# Substitutions in a minibinder against a SnoaL-like protein

The target is a SnoaL-like domain-containing protein from Flavobacteriales.

Target sequence: MKKLSFLLAFMFCFFAVKAQKAEQQLDQLMTSWHKAAAKADFNAYFGLLHEKSIYMGTDATERWTKPEFISFAKPYFDRGTAWNFTAVDRHISFSKDGNTAWVDEILDTKNMSLCRGSGVLIKENGKWKIIQYVLSMTVPNNLANDVTKIKTPEEGKVLKDFQSKK

Starting binder: SEDEKGFLILASLPKDPAYYEEKEKLFLEIKSRLKDPLKFRKLVRIFAGVYIGLDTEEAVERLLSFVEKNAPEYLPDVKRQVINFFQ

Here is the predicted structure of the unmutated complex.
């Protein structure tokens, strides 16, 4: 009974170390990805995106495939600065088989105050790539009514565009 | 997709005023076959970025005149994009 208990404890420690290493790897990947935009490093930034990736910006109409996102982003990268986001909080979770991960983060931004980033990563051939990322401006609860009043007229036009897709 | 190929071509046209007519012709060609208003908003944003990326007052003035004539409902969005690029 003591020898079996030691074996079970050893196996739990081994799996915990592997999970911590994978979490650190993805934390570094997400940080490197944001730094690549801040340095306008096109190949580093888009090289971390899966070919089927979807990027959703803060505007409700911004759902970008990878080719669309490259087309939109090119002028920002060409000028030598794109966007500079700094994660001040990040959490990473893994699927049971360890080949899918999801991230949520709070980003300090200069032009949008706090944003929430949320993403999905997929591991293929030993390499992690971002396959989905959503960027959202956050709204303090005590300001929610004011923000709603401000954005509603413009989002009314956007809503009609979504409804007209039928 | 065909729309994505058109967007990439538009975004890759040279940074040169000699290409304004080619950019504008390609915009109108893509617009003529787009049925999805959300894709049209993306086209306008990509198109605007191409002019803003030339980084001249003349390019911005040409962009705003073209949008006012051909996509006036999006002129406020394009003006905001100009401001955001130069912040």
């Amino acid at each position: 009974m003591k020898k079996l208990s030691f074996l079970l404890a050893f196996m739990f420690c081994f799996f915990a170390v592997k999970a911590q290493k994978a979490e650190q790897q993805l934390d570094q990947l997400m940080t490197s990805w944001h730094k690549a935009a801040a340095k306008a490093d096109f190949n580093a930034y888009f090289g971390l995106l899966h070919e089927k990736s979807i990027y959703m910006g803060t505007d409700a109409t911004e759902r970008w495939t990878k080719p669309e996102f490259i087309s939109f982003a090119k002028p920002y990268f060409d000028r030598g600065t794109a966007w500079n986001f700094t994660a001040v909080d990040r959490h990473i979770s893994f699927s049971k088989d360890g080949n899918t991960a999801w991230v949520d983060e709070i980003l300090d931004t200069k032009n949008m105050s706090l944003c929430r980033g949320s993403g999905v990563l997929i591991k293929e051939n030993g390499k992690w790539k971002i396959i989905q990322y959503v960027l959202s401006m956050t709204v303090p609860n005590n300001l929610a009514n004011d923000v709603t009043k401000i954005k509603t007229p413009e989002e009314g036009k956007v809503l009609k565009d979504f409804q007209s897709k039928k | 997709s065909e729309d994505e190929k058109g967007f990439l071509i538009l975004a890759s046209l040279p940074k040169d005023p000699a290409y304004y007519e080619e950019k504008e012709k390609l915009f109108l060609e893509i617009k003529s076959r787009l049925k999805d208003p959300l894709k049209f908003r993306k086209l306008v944003r990509i198109f605007a970025g191409v002019y803003i990326g030339l980084d001249t007052e003349e390019a911005v003035e040409r962009l705003l005149s073209f949008v006012e004539k051909n996509a006036p409902e999006y002129l406020p969005d394009v003006k905001r994009q100009v401001i955001n690029f130069f912040q």

All structures and effects described here come from computation, and none from experiment.

## Tyrosine 51 to phenylalanine

The first mutant changes tyrosine 51, which has no steady target contact, to phenylalanine. It is predicted to bind far more weakly than the starting baseline. No reliable pose emerges, and the contacts do not explain why; the hydroxyl may support the binder's own fold.

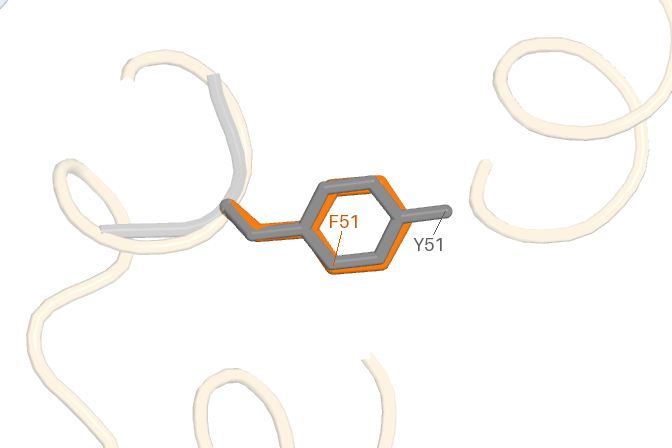
Tyrosine 51 to phenylalanine, old side chain gray and new orange, with no target residue (blue elsewhere) near enough to draw. Only one of the repeated predictions is pictured each time, with dashes for its possible hydrogen bonds; the discussion ignores those that don't recur across predictions.

## Phenylalanine 7 to tyrosine

In helix 1, Phe7 rests against target Glu68. After substitution to tyrosine, the binder is expected to roughly match the baseline's affinity. Tyr7 keeps the contact, so its hydroxyl apparently adds little, and Phe7 stays.

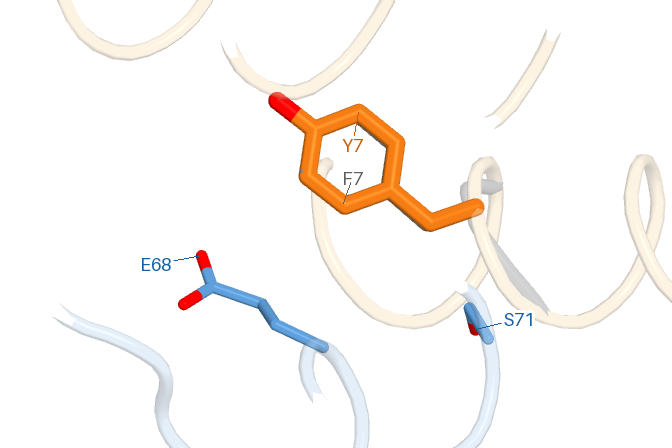
Phenylalanine 7 to tyrosine, with target Glu68 and Ser71.

## Arginine 41 to tyrosine, leucine 54 to glutamate, valine 67 to isoleucine

Arg41, in helix 3, touches target Thr61 and salt-bridges to Asp161; binder Leu54 and Val67 lack steady target contacts. These substitutions produce much weaker predicted binding. The complex cannot be modelled confidently, and although the lost charge pair is a suspect, no substitution is isolated.

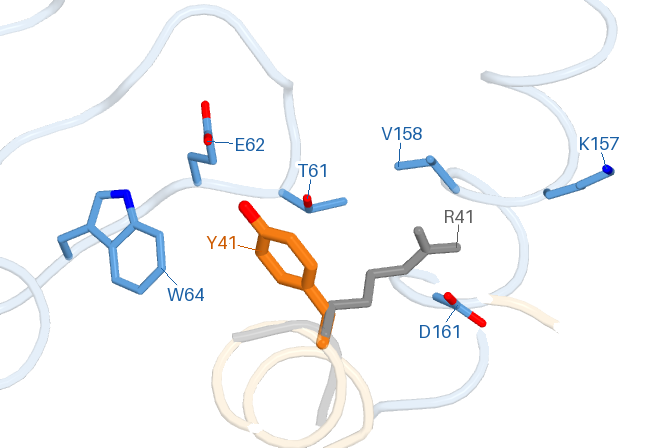
Arginine 41 to tyrosine, with target Thr61, Val158 and Asp161.

## Alanine 11 to leucine, proline 37 to tyrosine, arginine 45 to leucine

Binder Ala11 touches target Ser71, Pro37 touches target Asp161, and Arg45 engages target Asp59, Thr61, Trp64 and Phe72. Introduced into the baseline, the substitutions cause a large predicted loss in binding. No dependable pose remains; added bulk or the loss of arginine's polar bonds could be responsible.

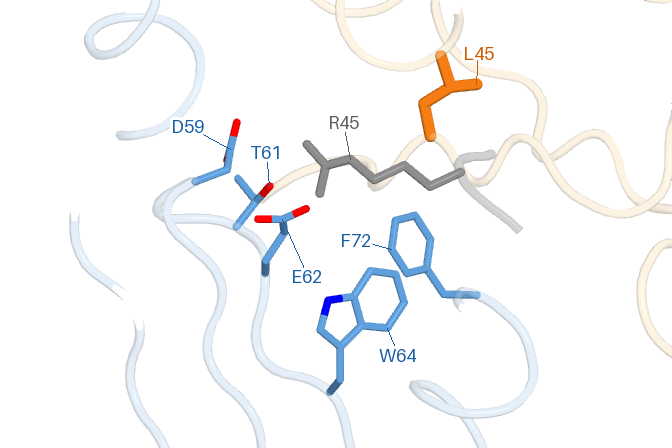
Arginine 45 to leucine, with target Asp59, Thr61, Trp64 and Phe72.

## Alanine 11 to glycine, glycine 53 to alanine, serine 65 to alanine

Binder Ala11 rests on target Ser71, Gly53 grazes target Pro75, and Ser65 has no steady target partner. This mutant is predicted to bind more strongly and becomes the baseline.

Ala53 now packs against target Pro75, Tyr76 and Arg79, while Gly11 only brushes the target and Ala65 stays clear. Binder Ser12 and Ile52 gain contacts with target Lys74 and Tyr76 respectively, and binder Asp55 salt-bridges to Arg79. The methyl at 53 plausibly fills a gap, though the credit cannot be divided among the three substitutions.

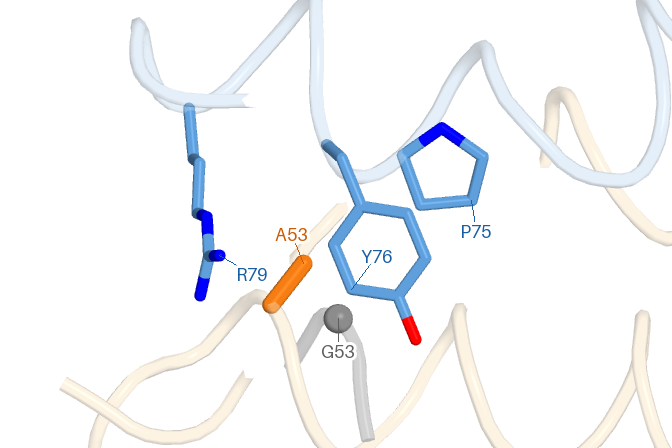
Glycine 53 to alanine, with target Pro75, Tyr76 and Arg79.

## Arginine 41 to tyrosine

Binder Arg41 still touches target Thr61 and pairs with Asp161. With tyrosine there, the binder is expected to lose affinity relative to the baseline. Tyr41 keeps the Thr61 contact but offers Asp161 only a neutral hydrogen bond, probably a poor exchange for a salt bridge.

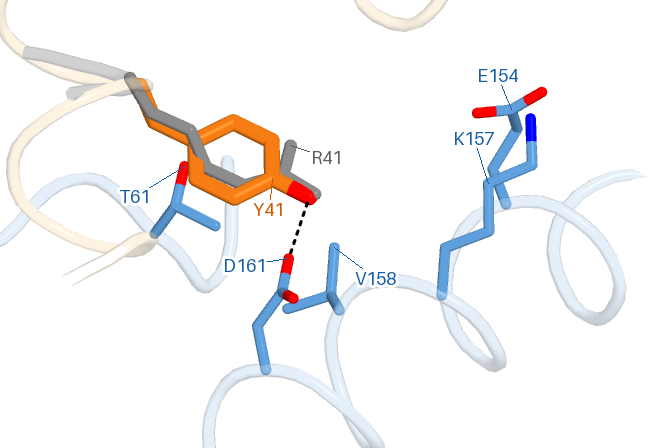
Arginine 41 to tyrosine, with target Thr61, Lys157 and Asp161.

## Isoleucine 52 to valine

Ile52, in helix 3, leans on target Tyr76. What shortening it to valine produces is far weaker computed binding. Val52 has no steady target contact, and binder Ala53 loses target Tyr76 and Arg79, suggesting that one extra carbon helps seat this whole patch.

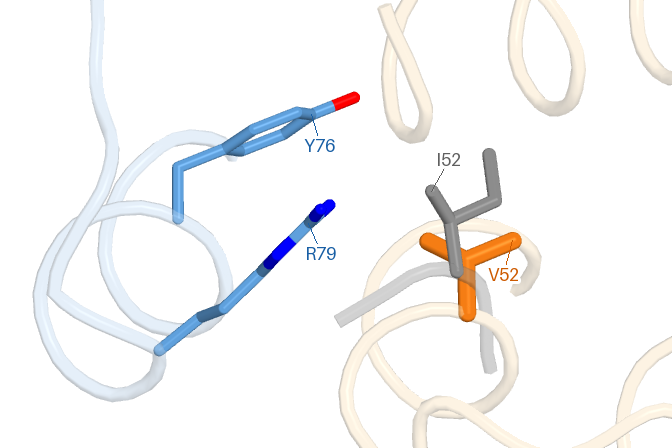
Isoleucine 52 to valine, with target Tyr76 and Arg79.

## Aspartate 36 to tryptophan, arginine 45 to asparagine, glutamine 81 to isoleucine

Binder Asp36 and Arg45 salt-bridge to target Lys165 and Asp59 respectively, and Gln81, in helix 5, hydrogen-bonds to target Tyr76. Together the substitutions bring a steep predicted loss in binding. The pose becomes uncertain, perhaps because several polar partners are replaced at once.

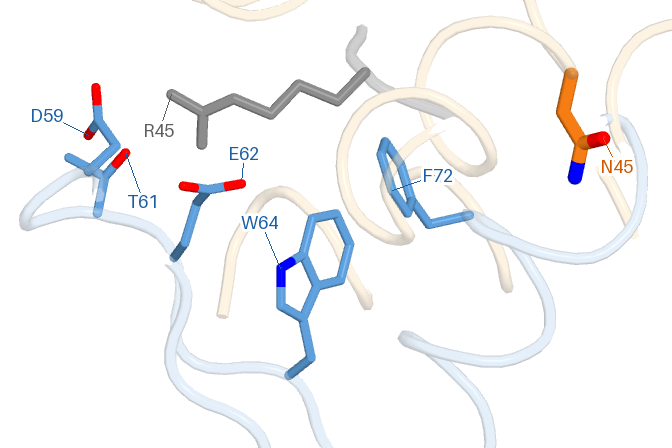
Arginine 45 to asparagine, with target Asp59, Thr61, Trp64 and Phe72.

## Arginine 45 to lysine, valine 50 to threonine, arginine 80 to glutamine

Besides its polar bonds, binder Arg45 lies against target Trp64 and Phe72. Val50 touches target Pro75, and Arg80 skims target Met112. This mutant is predicted to bind far more weakly than the baseline.

Lys45 salt-bridges to target Asp59 and Glu62 but loses Trp64. Thr50 sets a polar group beside Pro75, and Gln80 makes no steady contact. Poorer nonpolar packing is a possible cause.

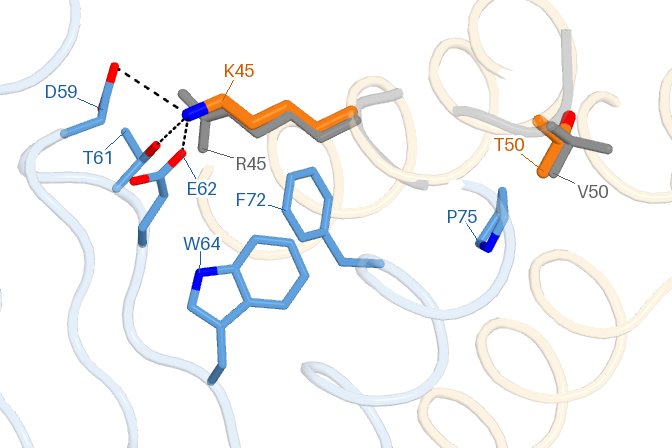
Arginine 45 to lysine and valine 50 to threonine, with target Asp59, Glu62, Trp64 and Pro75.

## Leucine 54 to glutamate

Leu54, late in helix 3, has no steady target contact. After substitution to glutamate, the binder shows a large drop in computed affinity. Glu54 just reaches target Arg79, while binder Leu8, Ser12 and Phe85 each lose a contact. The charge may disturb packing between the binder's helices, which could also account for the earlier mutant containing Glu54.

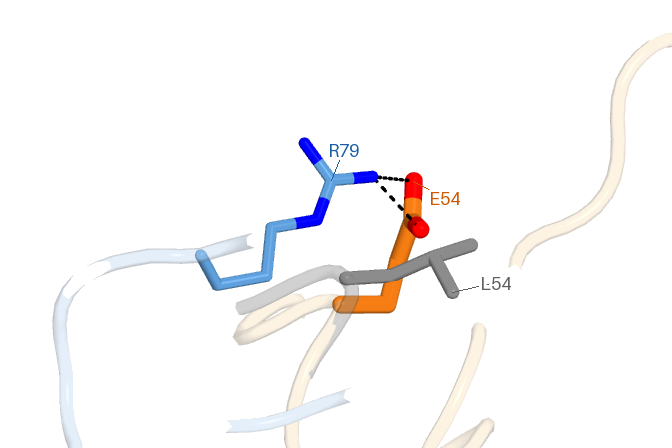
Leucine 54 to glutamate, with target Arg79.

## Lysine 15 to leucine

Lys15, in a binder loop, lies against target Asp78 and Arg79 and hydrogen-bonds to the Asp78 backbone. What leucine produces is tighter predicted binding, and it joins the baseline. Leu15 keeps both packing contacts without the hydrogen bond. Removing a positive charge beside Arg79 may outweigh that loss.

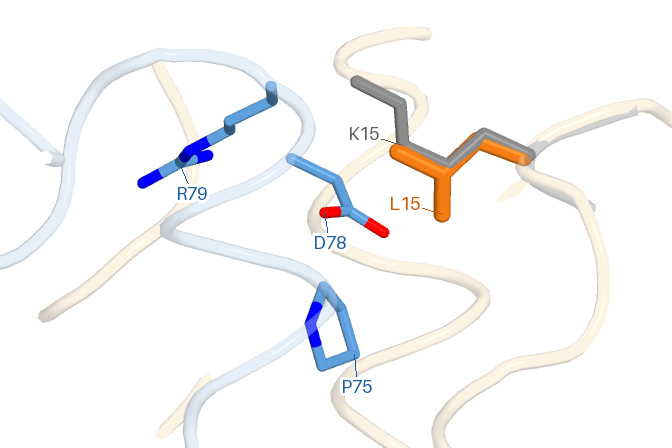
Lysine 15 to leucine, with target Pro75, Asp78 and Arg79.

## Isoleucine 46 to histidine, tyrosine 74 to lysine, glutamine 87 to leucine

Binder Ile46 nestles among target Trp64, Ser71 and Phe72, Tyr74 grazes target Asp161, and Gln87 hydrogen-bonds to target Thr81. Introduced into the baseline, these substitutions sharply reduce predicted binding. No trustworthy pose results. Polar histidine may suit the aromatic patch poorly, but it is not tested alone.

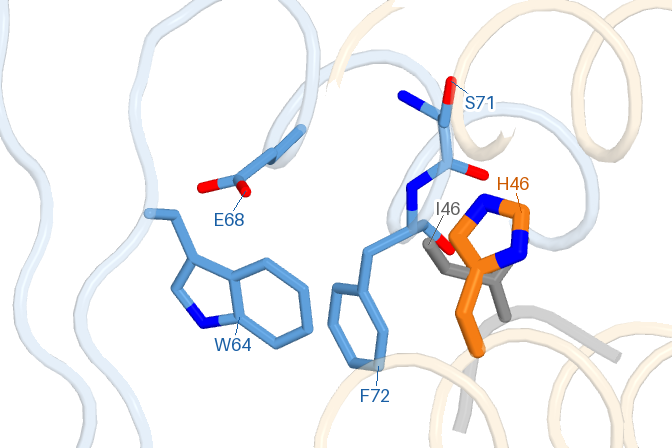
Isoleucine 46 to histidine, with target Trp64, Ser71 and Phe72.

## Arginine 45 to glutamine

Binder Arg45 bonds to target Asp59 and Thr61 and covers Trp64 and Phe72. The glutamine mutant is predicted to bind about as strongly as the baseline, which keeps arginine. Gln45 hydrogen-bonds to target Glu62 and retains both aromatic contacts. The charge therefore looks dispensable, and earlier losses involving this position may reflect poorer packing or the accompanying substitutions.

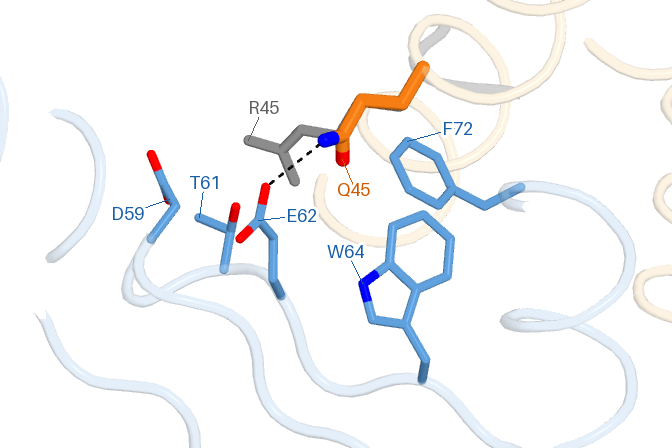
Arginine 45 to glutamine, with target Glu62, Trp64 and Phe72.

## Glutamate 4 to aspartate, arginine 41 to tyrosine, lysine 42 to methionine

Binder Glu4 hydrogen-bonds to target Thr65, and Arg41 pairs with target Asp161. Binder Lys42 bonds to the target's Arg63 backbone and salt-bridges to Glu68. After these substitutions, the binder is expected to lose much of its affinity.

Asp4 drops its hydrogen bond, Tyr41 again forfeits a salt bridge, and Met42 retains only packing. The loss exceeds that for Tyr41 alone, suggesting an added cost at 4 or 42 despite new salt bridges elsewhere.

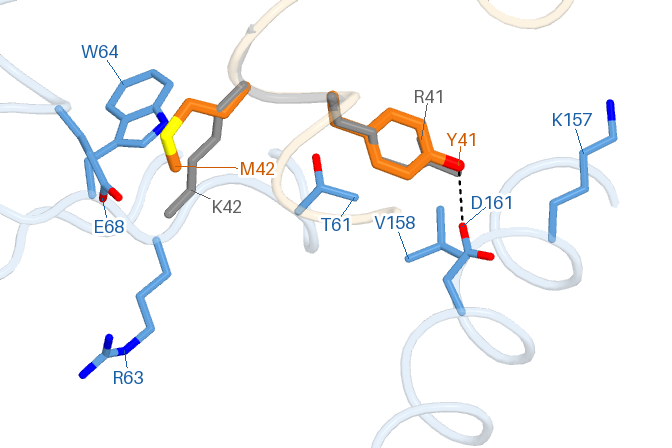
Arginine 41 to tyrosine and lysine 42 to methionine, with target Arg63, Trp64, Glu68 and Asp161.

## Glutamate 4 to valine, proline 37 to alanine, asparagine 84 to valine

Binder Glu4 contacts target Thr65 and Pro67 near the like-charged Glu68. Pro37 touches target Asp161, and Asn84 brushes target Asn111. The substitutions leave predicted binding essentially unaltered and are not carried forward.

Val4 keeps Pro67, Ala37 keeps Asp161, and Val84 packs against Asn111 with a backbone hydrogen bond. This contact and the relieved repulsion may offset the lost Thr65 bond.

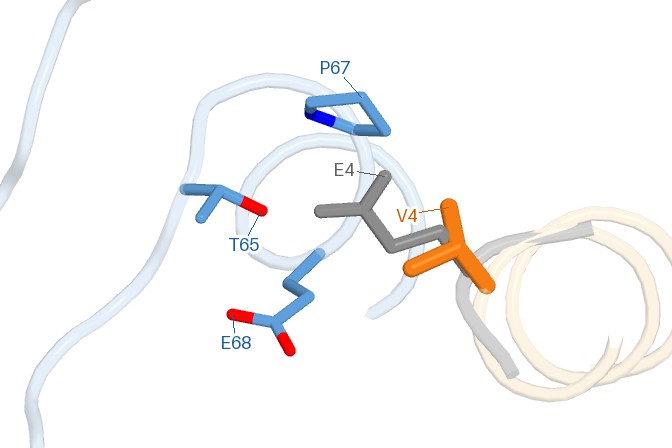
Glutamate 4 to valine, with target Thr65, Pro67 and Glu68.

## What this target wants from a binder

The best design carries alanine 11 to glycine, lysine 15 to leucine, glycine 53 to alanine and serine 65 to alanine. It is predicted to bind far more strongly than the start.

Final binder: SEDEKGFLILGSLPLDPAYYEEKEKLFLEIKSRLKDPLKFRKLVRIFAGVYIALDTEEAVERLLAFVEKNAPEYLPDVKRQVINFFQ

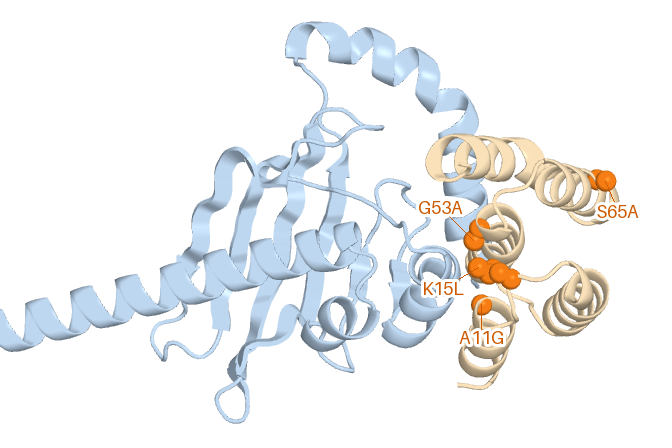
The final complex, target pale blue and binder pale orange, with substituted side chains as orange spheres.

The predictions favor an interface centered on helix 3, flanked by binder Leu8 and Phe85. Around target Pro75 to Arg79, they favor nonpolar side chains: leucine at 15, isoleucine at 52 and, less certainly, valine at 50 and alanine at 53. Target Asp161 appears to prefer a positive partner at 41. Position 45 accepts arginine or glutamine, both of which reach target Trp64 and Phe72. Support for binder Lys42 and Ile46 comes from their contacts and from combined substitutions only.

The predictions argue against tyrosine at 41, valine at 52, phenylalanine at 51 and glutamate at 54. The last two suggest that residues with no steady target contact can matter as much as those at the interface.